Mutational Analysis of an Antibody Fv Modelled Against a HicA Family Toxin

The starting design is an antibody Fv that sits with its heavy-chain loops across strand and helix residues of the target, while its light chain meets the lysines of that helix. The target is an addiction module toxin of the HicA family from the Parcubacteria group.

Target sequence: MSPKQKLLNARELTSLAKQVGFVLSRQKGSHMIFYHATGTRLTIPDHGSKPLHPKIVKRILKDIDDATTP

Starting design: VH: QVQLVQSGAEVKKPGASVKVSCKASGYFPPYSFLHWVRQAPGQGLEWMGEIDLFKGTTNYNEKFNTRVTMTRDTSTSTVYMELSSLRSEDTAVYYCVLATLDEDDELSNYWGQGTTVTVSS VL: DIQLTQSPSFLSASVGDRVTITCSASTSDDDLEWYQQKPGKAPKLLIYTVSTLQSGVPSRFSGSGSGTEFTLTISSLQPEDFATYYCHQEDSSSATFGQGTKLEIK

Predicted structure:
Amino acid sequence: MSPKQKLLNARELTSLAKQVGFVLSRQKGSHMIFYHATGTRLTIPDHGSKPLHPKIVKRILKDIDDATTP
Amino acid sequence: QVQLVQSGAEVKKPGASVKVSCKASGYFPPYSFLHWVRQAPGQGLEWMGEIDLFKGTTNYNEKFNTRVTMTRDTSTSTVYMELSSLRSEDTAVYYCVLATLDEDDELSNYWGQGTTVTVSS
Amino acid sequence: DIQLTQSPSFLSASVGDRVTITCSASTSDDDLEWYQQKPGKAPKLLIYTVSTLQSGVPSRFSGSGSGTEFTLTISSLQPEDFATYYCHQEDSSSATFGQGTKLEIK
Repeated sequence: MSPKQKLLNARELTSLAKQVGFVLSRQKGSHMIFYHATGTRLTIPDHGSKPLHPKIVKRILKDIDDATTP
Repeated sequence: QVQLVQSGAEVKKPGASVKVSCKASGYFPPYSFLHWVRQAPGQGLEWMGEIDLFKGTTNYNEKFNTRVTMTRDTSTSTVYMELSSLRSEDTAVYYCVLATLDEDDELSNYWGQGTTVTVSS
Repeated sequence: DIQLTQSPSFLSASVGDRVTITCSASTSDDDLEWYQQKPGKAPKLLIYTVSTLQSGVPSRFSGSGSGTEFTLTISSLQPEDFATYYCHQEDSSSATFGQGTKLEIK
């Protein structure tokens, strides 16, 4: 049986983003805006511990992964 | 209010190209993706690809990868889908679909009215 | 690559009937949606995240399922429910619709 899809909140996604070098630059309302040394920008909606929509989580995770590729 | 208005019907010959436009009106939060979905007569829905309205990056269905190009013009809030080397099986209604965050940061989908492209000799 | 198989492909039913349509996915994902399409019209989102009704969708529609098996149920068919229904799933780089289930009046 495959593992269940994990729902992630802003805190968890922030932790993952920082692990690969994203740095919080500013907050625009509820949106946290991060930059990577490559110039890549990442936005995470911050609603505390409320899990984000799975499609949004997938997009953020892909952005995190893409920042580590040449 | 978000609204999507697509360009009008097109009639093309095999081997030609078609460029369908999708003009969006309204506010676009950072997570906004515009998809293209087509439907041949009597057939089901077929996802063609997407463009990230913020980054401009694209992902295409492998079936169309060599023939499709999606671009955006931020000054006119318009997205374009161009399909080249047209064949009769490309005859279909082409829809643009906007996936974007609403004011509560919930994902919402908005569909254009569809553009009929007919490929015939 | 995501693969979605709907069952049945065609269904004949009467007003007032309870109808069940199934979708089998190659990927275990909570991002399963159901769309309704009437002839000549763009598809309309009915249900997202397996079981959440889109705003304005009548409560006779419901979704359920987990893992790779999902179900759309219409508890009491109305004349306006005769349409084609599609399940849909996507990941961060691709998306797929099921082949559709055409629901016709008996």

Numbering is sequential along each chain; binder residues are marked heavy or light, and all others belong to the target. Heavy Tyr31 lies against Ile56, Arg59 and Ile60, and heavy Asp105 hydrogen bonds to Ser30, His31 and His47. Acidic residues of the binder form salt bridges with Lys50, Lys55, Lys58 and Arg59. Each design is made from, and compared with, the best so far, termed the template. All structures and outcomes described here are computed rather than measured.

1. The variant carrying heavy phenylalanine 33 to tryptophan has far higher predicted affinity than the starting design. In this CDR-H1 position phenylalanine rests on Arg59 alone, whereas tryptophan also reaches Lys55, plausibly because its larger ring offers more surface to long cationic side chains. Nearby, heavy Glu50 switches from Arg59 to Lys55 and heavy Asp52 takes up Arg59, although two light-chain salt bridges are lost and heavy Lys55 approaches the like charge of Arg59. This design becomes the template.

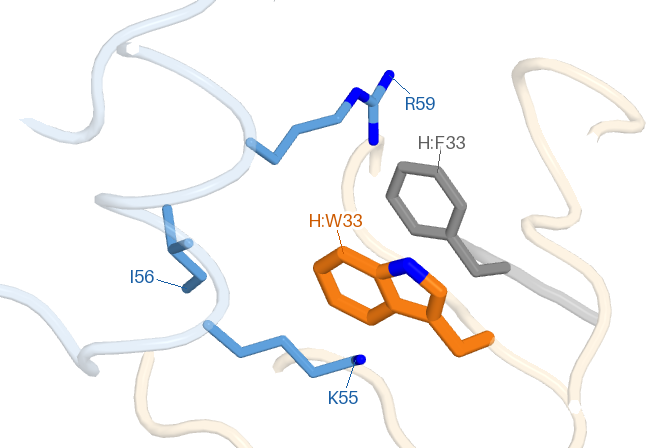
Heavy phenylalanine 33 to tryptophan beside target Lys55, Ile56 and Arg59, with the old side chain gray, the new one orange and target residues blue. Dashes in these pictures mark polar contacts in a single prediction; a bond that most other predictions lack is treated as absent in the text.

2. It would seem that heavy aspartate 105 to glycine leaves predicted affinity far lower. The CDR-H3 aspartate hydrogen bonds to Ser30, His31 and His47 and lies against Pro45, and without it no reliable complex is modelled. Glycine has no side chain to make such bonds and may also loosen the loop.

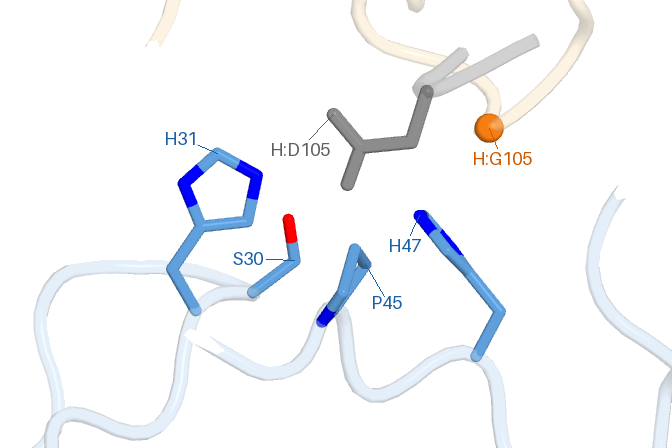
Heavy aspartate 105 to glycine, with target Ser30, His31, Pro45 and His47.

3. The binder is changed by heavy tyrosine 31 to arginine, and what follows is a large predicted impairment of binding. Tyrosine bonds to the Thr43 backbone and covers Thr43, Pro45, Ile56, Arg59 and Ile60; the variant cannot be placed with confidence. Arginine probably suits this largely nonpolar patch poorly, and would bring positive charge close to Arg59.

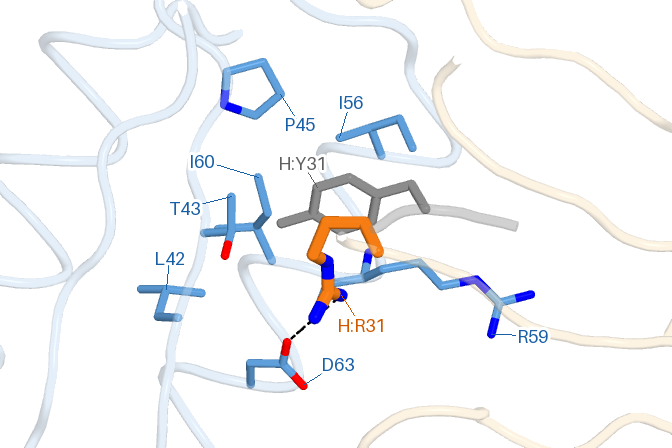
Heavy tyrosine 31 to arginine, with target Thr43, Pro45, Ile56, Arg59 and Ile60.

4. Put simply, combining heavy tryptophan 33 to tyrosine, heavy aspartate 102 to phenylalanine, heavy leucine 107 to glycine and light alanine 95 to glycine is expected to make binding far weaker. In the template, heavy Trp33 contacts Lys55 and Arg59, heavy Leu107 contacts His53 and Lys55, and the other two have no persistent partner. Reduced packing around Lys55 is a reasonable explanation, but the variant's binding mode is unresolved and no mutation is isolated.

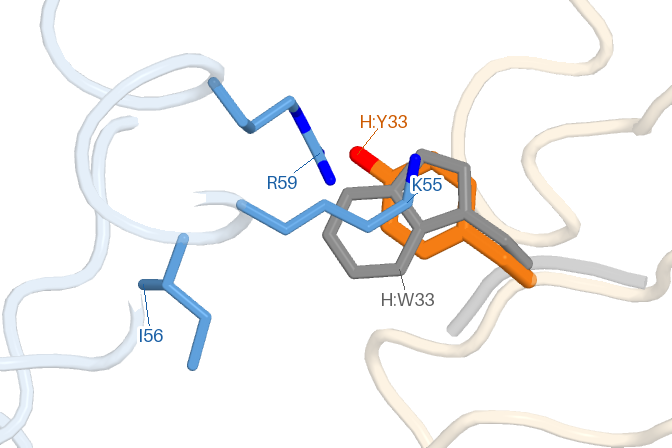
Heavy tryptophan 33 to tyrosine, overlaid on the template's pose, with target Lys55, Ile56 and Arg59.

5. With heavy tyrosine 31 to arginine, heavy aspartate 52 to tryptophan, light aspartate 31 to tyrosine and light aspartate 91 to glycine in place, the Fv is predicted to bind far worse. No dependable structure emerges. The arginine is already damaging alone, so the cost of the others is unknown, although they remove the salt bridge from heavy Asp52 to Arg59 and two light-chain acids in marginal contact with the target.

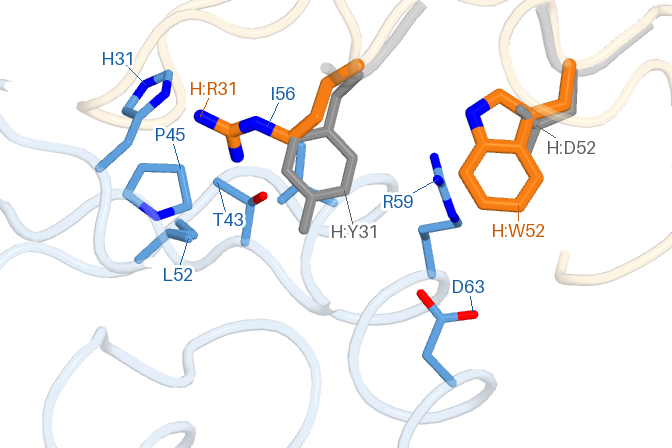
Heavy tyrosine 31 to arginine and heavy aspartate 52 to tryptophan, overlaid on the template's pose, with target Thr43, Ile56 and Arg59.

6. The variant combining heavy tyrosine 31 to phenylalanine, heavy threonine 100 to valine, heavy leucine 101 to isoleucine and light serine 92 to glycine has higher predicted affinity. Heavy Phe31 gives up the Thr43 hydrogen bond and the Ile60 contact, but stays on the patch and adds His31. Heavy Ile101 keeps Ile56 and gains His53, while heavy Val100 and light Gly92, like their predecessors, make little or no contact. Elsewhere, heavy Glu103 engages Ser30 and His31, and heavy Trp33 leaves Arg59. A better fit of CDR-H3 may underlie the gain, though no single mutation can be credited. All four enter the template.

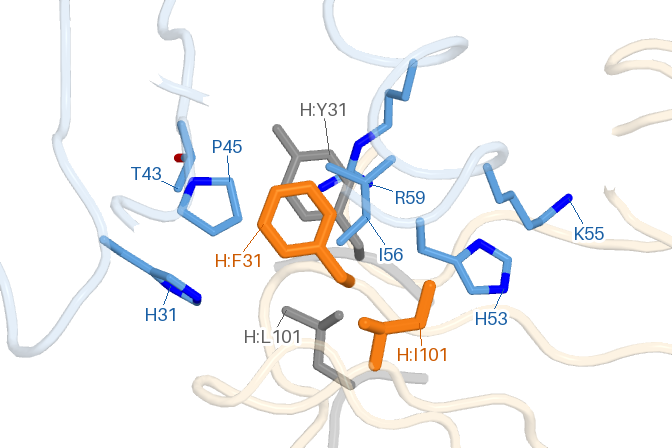
Heavy tyrosine 31 to phenylalanine and heavy leucine 101 to isoleucine, with target His31, Thr43, His53 and Ile56.

7. Heavy proline 30 to asparagine with heavy isoleucine 101 to threonine would seem to leave modelled affinity lower. Asparagine retains the proline's contact with His31 and adds a hydrogen bond, but threonine keeps only Ile56, losing His53. The Fv shifts, with heavy Trp33 and heavy Glu50 moving from Lys55 to Arg59. Lost rigidity or lost nonpolar bulk may outweigh the new bond.

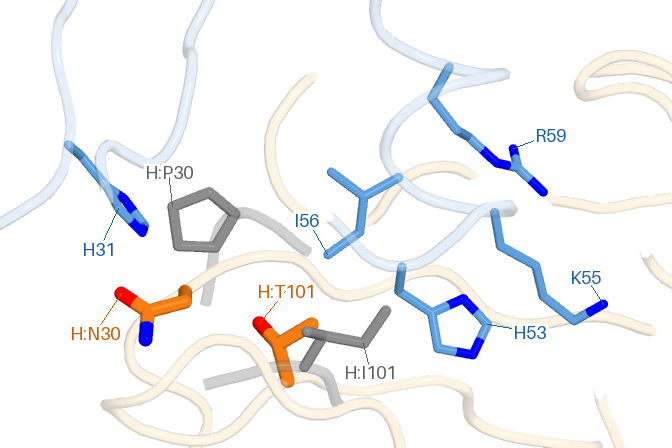
Heavy proline 30 to asparagine and heavy isoleucine 101 to threonine, with target His31, His53 and Ile56.

8. The template is changed by heavy tryptophan 33 to asparagine and heavy glutamate 103 to serine, and a large impairment of computed binding follows. Tryptophan had covered Lys55, while glutamate lay against His31 and made backbone hydrogen bonds with Ser30 and His47. The new arrangement is uncertain, but both replacements may be too short to preserve the packing.

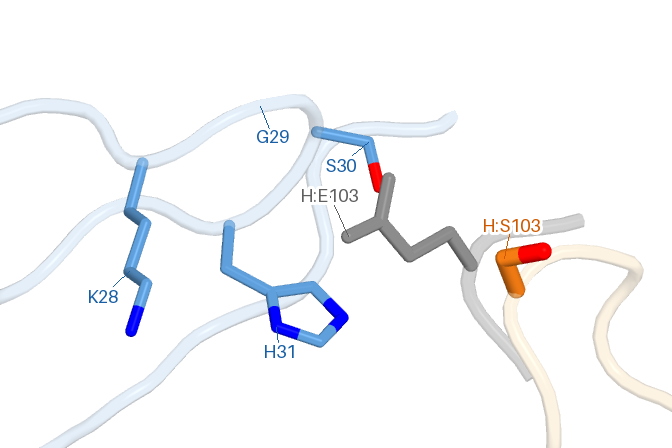
Heavy glutamate 103 to serine, with target Lys28, Gly29, Ser30 and His31.

9. In short, heavy tryptophan 33 to aspartate with light aspartate 29 to tryptophan is predicted to make the binder hold far less tightly. The ring against Lys55 and the CDR-L1 acid paired with Lys58 are both removed, and no convincing complex remains. In this pairing, at least, a new acid near Lys55 does not appear to compensate.

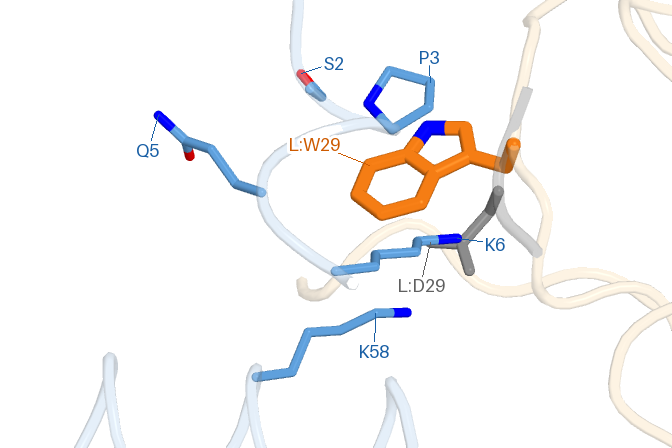
Light aspartate 29 to tryptophan, with target Gln5, Lys6 and Lys58.

10. With heavy phenylalanine 31 to serine, heavy glutamate 103 to tyrosine, light aspartate 30 to tyrosine and light tyrosine 48 to arginine in place, binding is expected to be far worse. In the template, heavy Phe31 fills its broad patch, heavy Glu103 meets His31, light Tyr48 rests on His53, and light Asp30 grazes Gln5 and Pro54. The variant has no trustworthy placement; the lost rings and a more positive charge facing a basic target could each contribute.

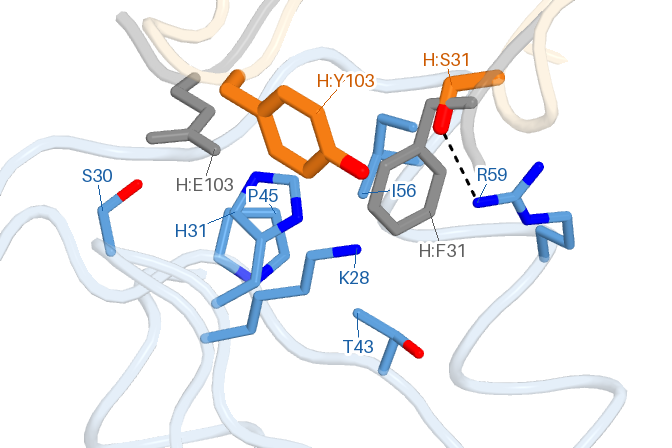
Heavy glutamate 103 to tyrosine and heavy phenylalanine 31 to serine, with target Ser30, His31, Pro45 and Ile56.

11. The variant carrying heavy glutamate 103 to aspartate has predicted affinity similar to the template's. The shorter acid keeps the backbone bond with His47, loses that with Ser30, and trades packing against His31 for a hydrogen bond. These changes apparently balance, and the template keeps glutamate.

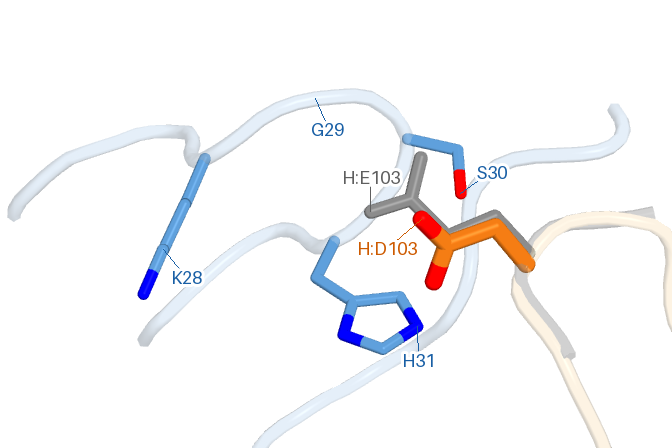
Heavy glutamate 103 to aspartate, with target Lys28, Gly29, Ser30 and His31.

12. It would seem that light tyrosine 48 to histidine with light aspartate 91 to proline leaves predicted affinity higher. The framework histidine hydrogen bonds to His53, where tyrosine only packed, and the CDR-L3 proline gives up a faint contact with Lys58. Heavy Trp33 regains Arg59, and heavy Ile101 and heavy Leu107 close onto Lys55, which loses its salt bridge with heavy Glu50. The new bond or a stiffer loop could be responsible, and both mutations enter the template.

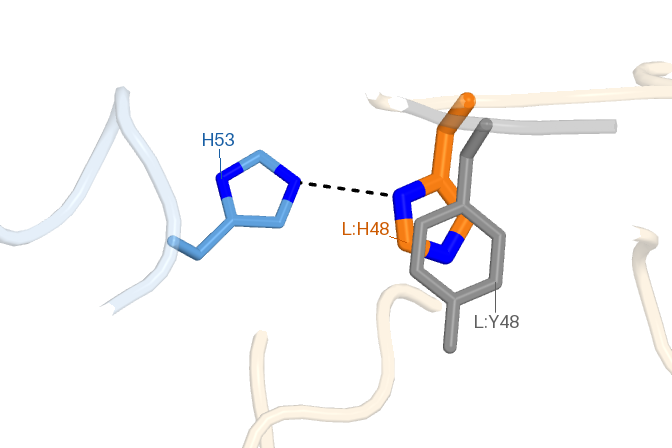
Light tyrosine 48 to histidine, with target His53.

13. The binder is changed by heavy isoleucine 101 to leucine, heavy glutamate 103 to aspartate, light leucine 32 to phenylalanine and light glycine 92 to serine, and the predicted consequence is impaired binding. Both heavy positions keep their partners, and both light positions still make little or no contact. Light His48 loses its bond to His53, which may matter, but contacts at the mutated sites do not explain the decline.

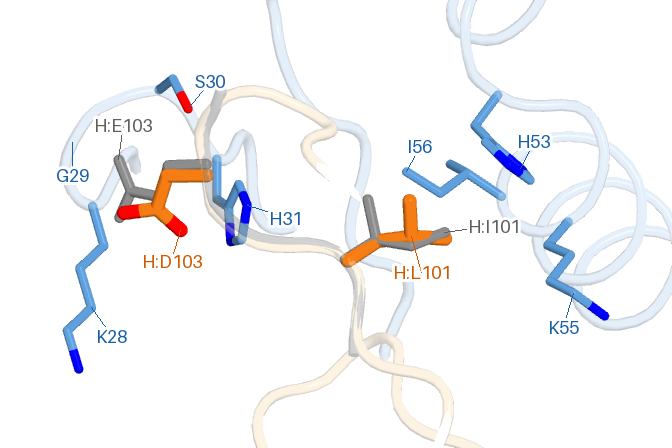
Heavy glutamate 103 to aspartate and heavy isoleucine 101 to leucine, with target Ser30, His31, His53, Lys55 and Ile56.

14. Put simply, heavy phenylalanine 54 to isoleucine is expected to leave the binder holding about as before. The CDR-H2 ring only brushes Arg41 and Arg59, and isoleucine only Arg59, while heavy Lys55 gains a bond to the Arg41 backbone. The position seems peripheral, and the mutation is not retained.

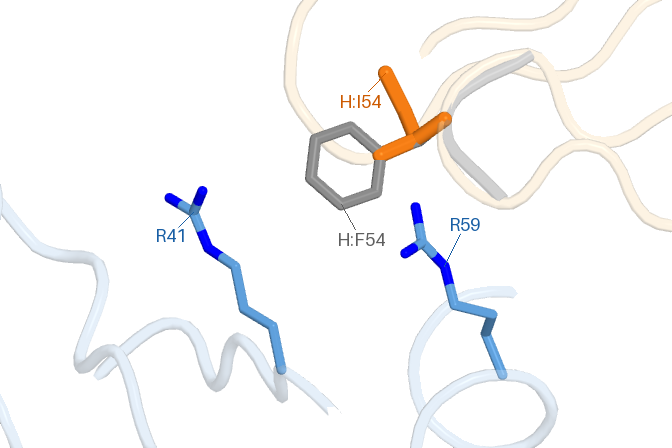
Heavy phenylalanine 54 to isoleucine, with target Arg41 and Arg59.

15. With heavy tryptophan 33 to asparagine, heavy valine 100 to proline, heavy isoleucine 101 to arginine and heavy glutamate 103 to arginine in place, modelled binding is far worse. Heavy Val100 has no stable contact, but the other replaced residues together cover His31, His53, Lys55, Ile56 and Arg59. No clear binding mode is found; lost packing, charge repulsion and a distorted CDR-H3 are all possible causes.

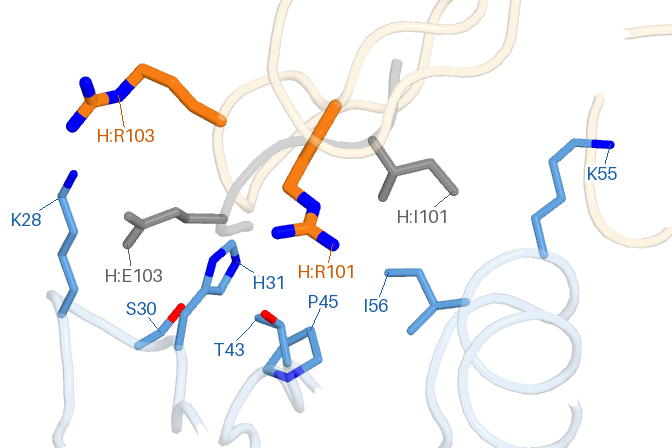
Heavy glutamate 103 to arginine and heavy isoleucine 101 to arginine, overlaid on the template's pose, with target Lys28, His31, Lys55 and Ile56.

The best design overall is design 12, which carries heavy Phe31, heavy Trp33, heavy Val100, heavy Ile101, light His48, light Pro91 and light Gly92. It is predicted to bind far better than the starting design, and its interface is modelled with moderate confidence.

Final design: VH: QVQLVQSGAEVKKPGASVKVSCKASGYFPPFSWLHWVRQAPGQGLEWMGEIDLFKGTTNYNEKFNTRVTMTRDTSTSTVYMELSSLRSEDTAVYYCVLAVIDEDDELSNYWGQGTTVTVSS VL: DIQLTQSPSFLSASVGDRVTITCSASTSDDDLEWYQQKPGKAPKLLIHTVSTLQSGVPSRFSGSGSGTEFTLTISSLQPEDFATYYCHQEPGSSATFGQGTKLEIK

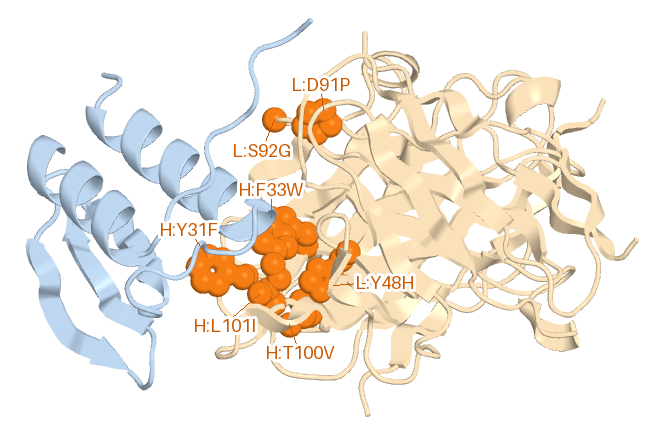
The final complex, with the target pale blue, the binder pale orange and side chains that differ from the start as orange spheres.

Against this target, the predictions favor an aromatic and aliphatic core bordered by acids. Heavy position 31 is best served by an aromatic ring over Thr43, Pro45 and Ile56, and heavy position 33 by tryptophan against Lys55 and Arg59, the only gain traced to one mutation. In CDR-H3, aspartate is strongly preferred to glycine at heavy 105, and either acid serves at heavy 103. Nonpolar heavy Ile101 and hydrogen-bonding light His48, both near His53, are favored as parts of combinations. Around this core, heavy Asp52 pairs with Arg59, and light-chain acids at positions 30, 31, 33 and 90 pair with Lys4, Lys55 and Lys58. The predictions argue against shrinking the core side chains, removing acids that engage the target, or introducing arginine opposite this already basic surface.